Minibinder variants against the bacterial ATP synthase epsilon chain

The target is the epsilon chain of bacterial ATP synthase: MSEGVPATIHLKVVTPRRLLVEADVEAVFLPTLEGEIGVLPGHRPLFVGIGKGRLRHRSGGDEESVAVQGGYAQVQPEKVVVVTEVGEDDGSG

The starting minibinder is: NNNYLDEEPTEEERKVFRNFGRLMKKQGAKSNDSPSPEEFDDLLKEYKEKGLTMKEFAELYYEYFSKKPFFKKMSEKKARAFFKEMARGQIAAQ

Structure prediction before any mutation:
């Protein structure tokens, strides 16, 4: 059986055609229409629409990001799946 | 292979998928009506076990979700477009 709170989140960010990001991360920041949502390991299940902006993720003190627009995210305590499109690269969103 | 029959989304399909969150918010979709992970997983399991085509999988999503409160205000055209892209995305995410 799994532990109560996982150490990391398995993050997958895809378009309907290809994988953009696959990583084990300590935090994910999703650009939603309600604002940016921070997701840590153990976050309760959530299904949310993705807006336009940069999806950020952190591991080991490093942060990476990818421009995304549209689609949705499925959040679970140990896993986040984002199905989206590549966004325009402007960073300011 | 499912991708051979359904290679490119139309511009309308891309637009619906890109604007999904905005559309759901504008239509008043409620968070407690949203799909659970189990609902997605069950249908993905059916796709795998029965060897469905991509087209059949997209139809399975449409048939199941289009009547649920979260999605039911989408027009049939928009819903079919969205679930086609969702099916591809769910497979891409495995």
């Amino acid at each position: 059986m799994s532990e109560g709170v996982p150490a990391t989140i398995h993050l997958k960010v895809v378009t309907p055609r290809r994988l953009l990001v696959e990583a084990d991360v300590e935090a994910v920041f999703l650009p939603t229409l309600e604002g940016e949502i921070g997701v840590l390991p153990g976050h309760r299940p959530l299904f949310v629409g993705i807006g336009k902006g940069r999806l950020r993720h952190r591991s080991g003190g490093d942060e990476e990001s990818v421009a995304v627009q549209g689609g949705y995210a499925q959040v679970q305590p140990e896993k986040v799946v984002v199905v989206t499109e590549v966004g325009e690269d402007d960073g300011s969103g | 292979n499912n991708n051979y029959l359904d290679e490119e989304p139309t511009e309308e399909e891309r637009k619906v998928f890109r604007n999904f969150g905005r559309l759901m918010k504008k239509q008043g979709a409620k968070s407690n009506d949203s799909p659970s992970p189990e609902e997605f997983d069950d249908l993905l399991k059916e796709y795998k076990e029965k060897g469905l085509t991509m087209k059949e999988f997209a139809e399975l999503y449409y048939e199941y979700f289009s009547k649920k409160p979260f999605f039911k205000k989408m027009s049939e055209k928009k819903a079919r477009a969205f679930f086609k892209e969702m099916a591809r995305g769910q497979i891409a995410a495995q």

The structures and binding effects described here, however plausible, are computed rather than measured.

1. F17Q changes a phenylalanine in binder helix 2 that lies against target P16, G71, Y72, V83, T84 and E85. The predicted interaction loses a great deal of strength against the starting design, which remains the best design so far. Glutamine retains only the E85 contact and a backbone hydrogen bond to G71, and binder F70 and F82 also lose contact. A polar amide probably cannot replace the ring's broad packing.

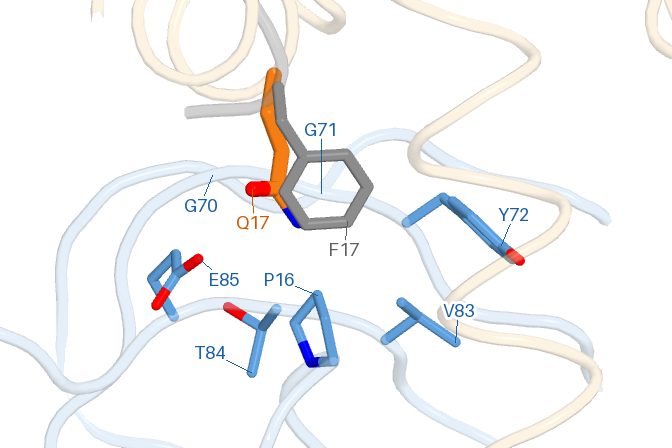
F17Q is shown with the old side chain in gray, the new one in orange, and target residues including P16, G71, Y72 and V83 in blue. These views use one predicted model apiece and draw its polar contacts as dashes; some don't hold up in repeat predictions, and the text doesn't count them.

2. A92G removes a methyl group in binder helix 6 that rests on target V14. The mutation is predicted to weaken binding sharply and is dropped. The variant cannot be placed reliably on the target, so lost packing and a more flexible helix are only possible explanations.

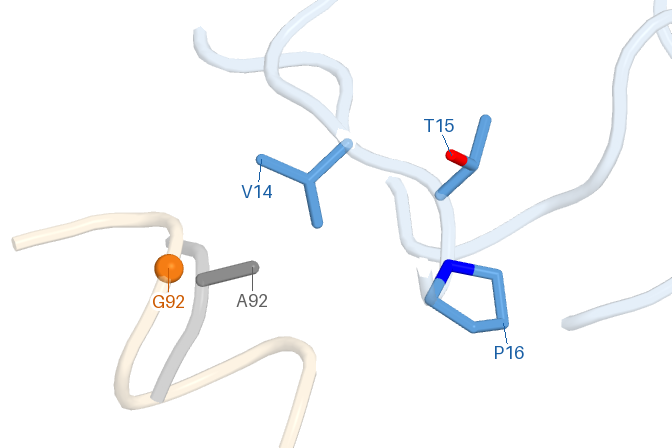
A92G is shown beside target V14, T15 and P16.

3. A93Y enlarges a helix 6 alanine that touches target V14 and hydrogen-bonds through its backbone to K12. In the model, this renders the binder less sticky toward the target, so alanine stays. Tyrosine keeps both contacts, reaches target R18, and hydrogen-bonds to the backbone of R17 and R18. These gains do not explain the decline.

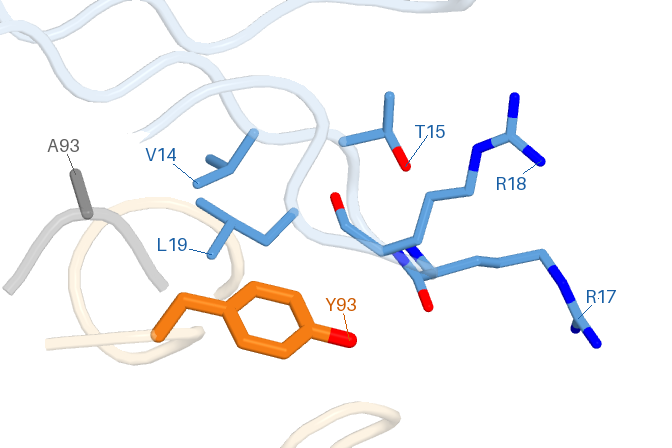
A93Y is shown near target V14, R17 and R18, with the old binder laid onto the new pose.

4. P35I replaces a binder loop proline that sits against target F47. Predicted affinity moves downward, and proline is retained. Isoleucine still meets F47, and binder M24 joins it, but binder S34 and F70 lose contact with that ring. Proline's rigidity may hold the loop in a useful shape.

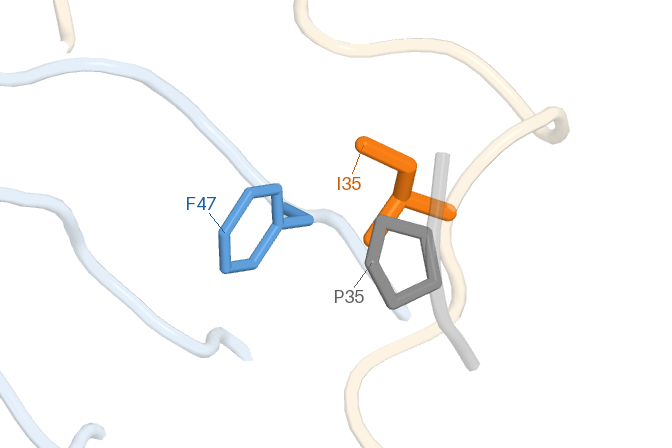
P35I is shown with target F47.

5. R88W replaces a helix 6 arginine that touches target P16 and lies near the like charge of target R17. Set against the best design so far, the variant has inferior predicted binding and is dropped. Tryptophan keeps the P16 contact and removes the charge pairing, but its bulk may suit this spot poorly.

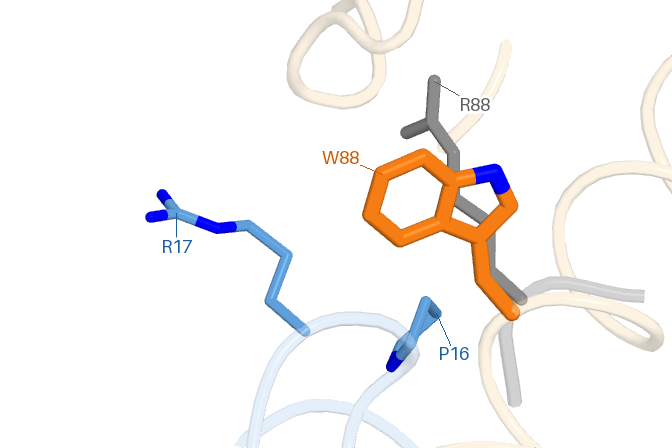
R88W is shown beside target P16 and R17.

6. G89W puts a large ring on a helix 6 glycine that only grazes target V14, T15, P16 and V83. This variant is expected to bind far less tightly than the best design so far, so glycine stays. Tryptophan contacts all four residues, while binder R88 loses target P16. The helix probably approaches too closely here to take a side chain without strain.

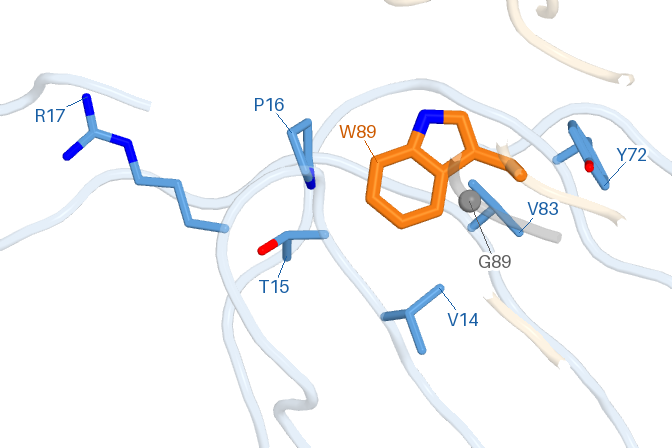
G89W is shown among target V14, T15, P16 and V83.

7. F40S exchanges a helix 3 phenylalanine, packed against target F47 and Q74, for serine. The modelled interaction loses much of its strength, and the mutation is discarded. Serine merely brushes Q74 and does not reach F47, which suggests that this position needs a substantial nonpolar side chain.

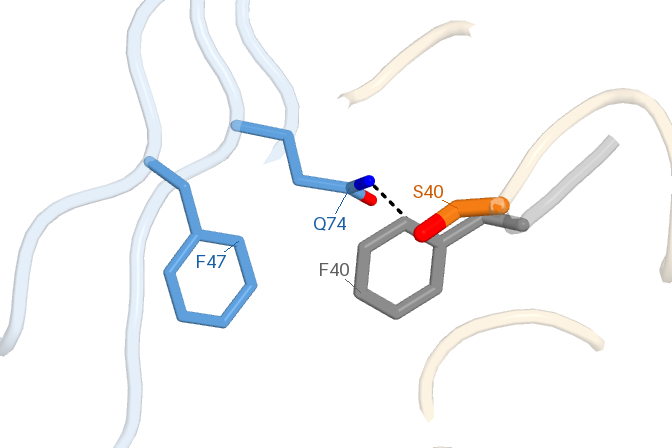
F40S is shown with target F47 and Q74.

8. F20H alters the helix 2 ring that contacts target F47 and Y72. It is predicted to weaken binding greatly and is not kept. Histidine hydrogen-bonds to the backbone of target G71 but gives up both aromatic contacts, and binder F70 and F82 also disengage. The polar bond apparently cannot repay the lost hydrophobic packing.

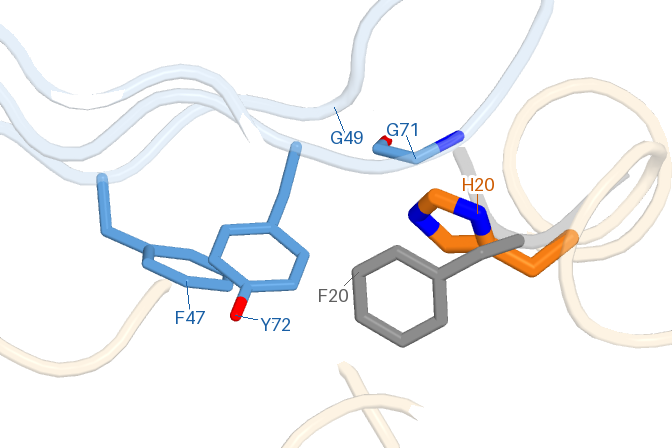
F20H is shown near target F47, G71 and Y72.

9. R88A shortens the helix 6 arginine beside target P16 and R17. The modelled binder is about as sticky toward the target as before, and the best design so far stands. Alanine still touches P16, without the charge pairing. Together with R88W, this suggests that neither arginine's length nor its repulsion matters much, while a bulky ring has a cost.

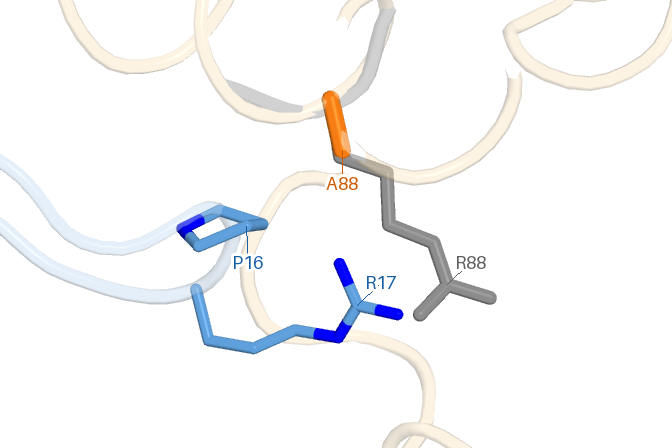
R88A is shown beside target P16 and R17.

10. F17M puts a flexible nonpolar chain in place of the helix 2 ring that spans target P16, G71, Y72 and V83 through E85. Computed affinity moves downward, so phenylalanine stays. Methionine holds G71, including the backbone hydrogen bond, and Y72, but loses the rest. The penalty is milder than with glutamine, suggesting that both hydrophobicity and breadth count.

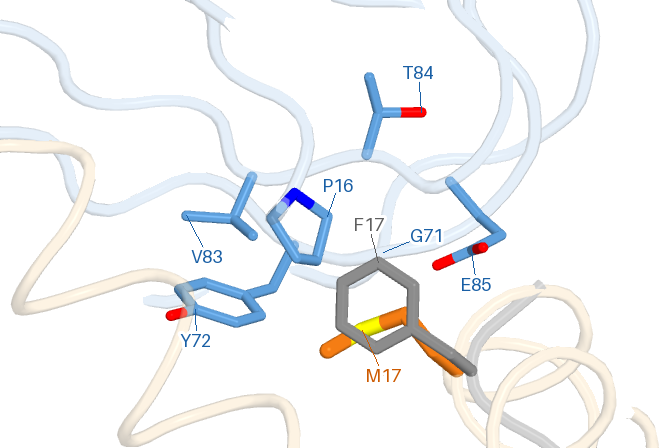
F17M is shown among target P16, G71, Y72, V83, T84 and E85.

11. S34I changes a binder loop serine that touches target F47. Compared with the best design so far, its predicted binding is inferior, and it is set aside. Isoleucine also touches F47, but binder F70 loses that contact and binder Q94 loses its backbone hydrogen bond to target K12. The side chain may be too large to settle without shifting the binder.

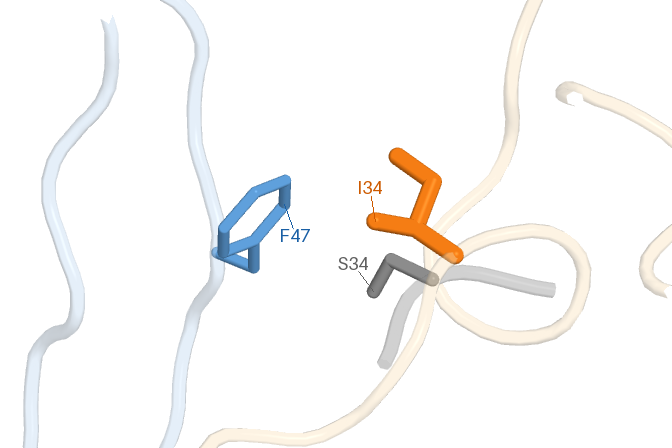
S34I is shown with target F47.

12. Q90F replaces a helix 6 glutamine that hydrogen-bonds to target Y72 and Q74. The variant is predicted to bind much less tightly and is dropped. No dependable structure of the complex emerges, but a phenyl ring cannot form those hydrogen bonds, which is a likely cause.

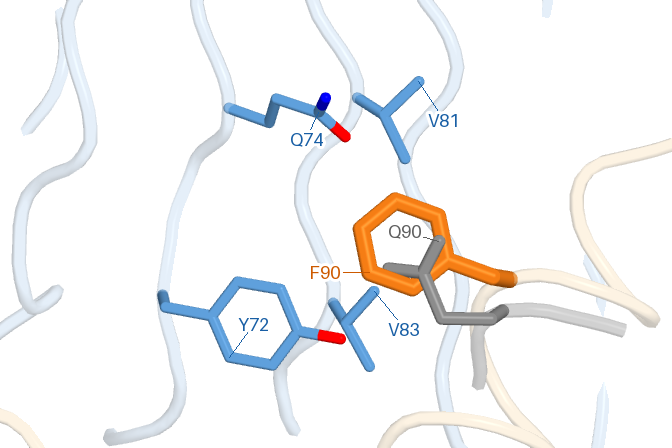
Q90F is shown near target Y72, Q74, V81 and V83.

13. G89I adds a branched side chain where helix 6 skims target V14, T15, P16 and V83. The computed interaction loses strength heavily, and glycine again stays. Isoleucine packs against all four, but binder Q90 loses its hydrogen bond to target Q74. As with tryptophan, filling this narrow space seems to disturb neighbouring contacts.

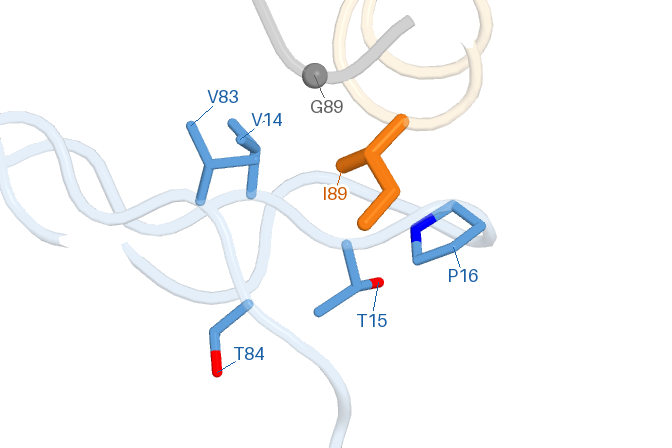
G89I is shown among target V14, T15, P16 and V83.

14. A93W places tryptophan at the helix 6 alanine that meets target V14 and K12. It is predicted to weaken binding severely and is discarded. The V14 contact and backbone hydrogen bond to K12 survive, with added packing on K12, but binder A92 comes away from V14. With tyrosine also disfavored, this end of the helix probably seats best with a small residue at 93.

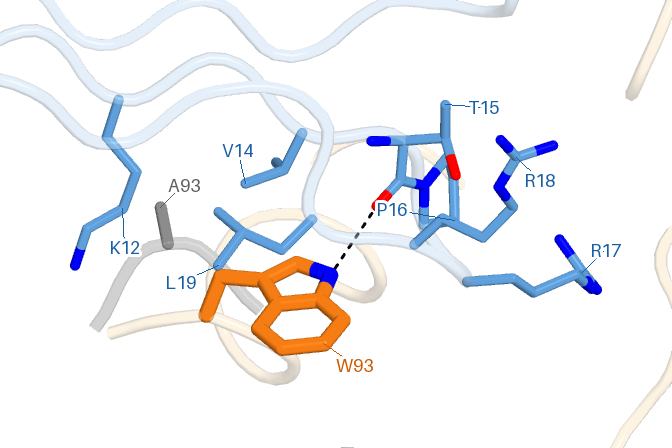
A93W is shown with target K12 and V14 through L19.

15. F40I swaps the helix 3 ring on target F47 and Q74 for a branched aliphatic chain. In the model, this makes the binder stickier toward the target, and the variant becomes the best design so far. Isoleucine keeps both contacts. Binder M24 gains target F47 and binder P37 gains L46 and Q74, although binder F70 loses F47. A more compact hydrophobe may let its neighbours settle closer while preserving the packing that serine loses.

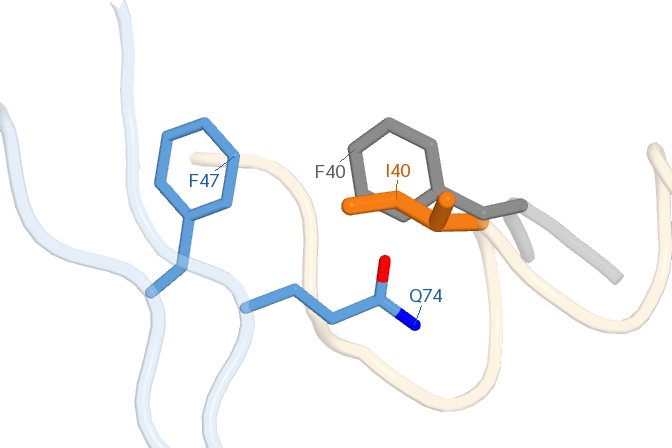
F40I is shown with target F47 and Q74.

16. S34V, made on the F40I design, replaces the loop serine, which now only brushes target F47. Predicted affinity moves upward, and the mutation is carried forward with F40I. Valine packs against F47, plausibly supplying nonpolar surface without the extra bulk of isoleucine. However, S34I is modelled with binder F40 still present, so size may not be the whole difference.

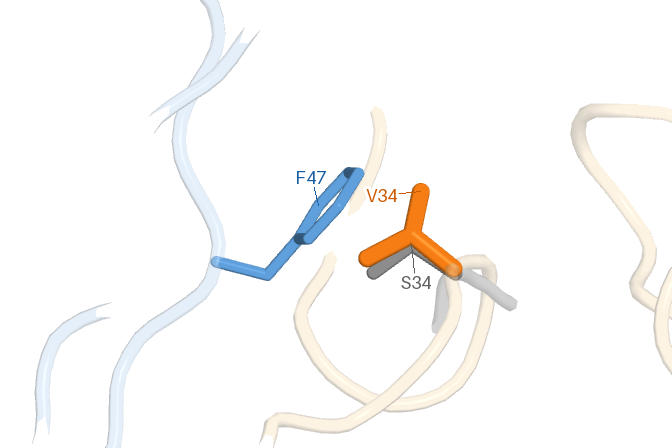
S34V is shown with target F47.

17. A92I, added to F40I and S34V, enlarges the helix 6 alanine on target V14. Set against the best design so far, its predicted binding is essentially indistinguishable, so alanine stays. Isoleucine keeps V14 and also reaches target R17 and R18. Given the glycine result, the position seems to need a side chain but to gain little from a larger one.

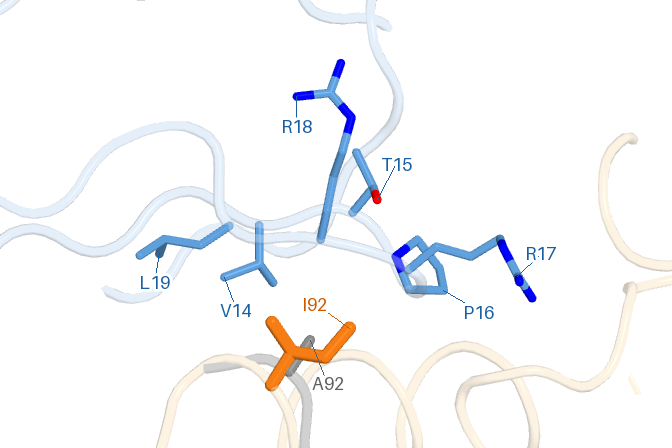
A92I is shown near target V14, R17 and R18.

The best design overall carries F40I and S34V, has a confidently modelled interface, and is predicted to bind far better than the start: NNNYLDEEPTEEERKVFRNFGRLMKKQGAKSNDVPSPEEIDDLLKEYKEKGLTMKEFAELYYEYFSKKPFFKKMSEKKARAFFKEMARGQIAAQ

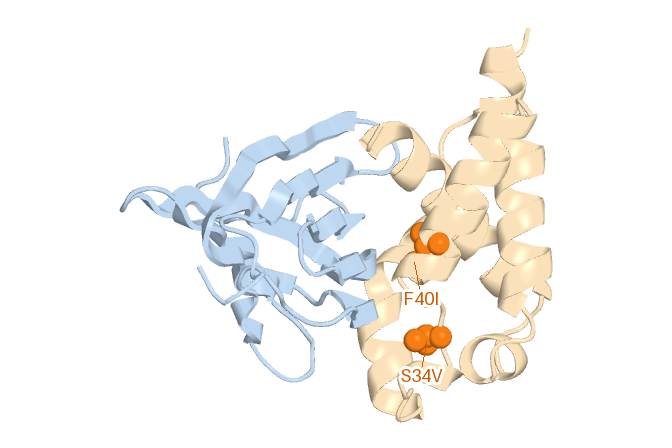
The whole final complex is shown with the target in pale blue, the binder in pale orange, and binder V34 and I40 as orange spheres.

The predictions favor a binder that covers target F47 and Y72 with well-fitted nonpolar side chains. Phenylalanine is preferred at binder positions 17 and 20, where polar replacements are very costly, and even methionine falls short at 17. Around target F47, the favored set is isoleucine at 40, proline at 35 and valine at 34. Serine at 40 is strongly disfavored, and isoleucine at 34 is disfavored at least alongside binder F40.

Along helix 6, the predictions favor glutamine at 90 for hydrogen bonds to target Y72 and Q74, glycine at 89 for a close approach, and alanine at 93 beside target K12 and V14. Position 92 accepts alanine or isoleucine but not glycine, and 88 accepts arginine or alanine. Large rings at 88, 89 and 93, and isoleucine at 89, are best avoided: they lower predicted binding even where they add contacts.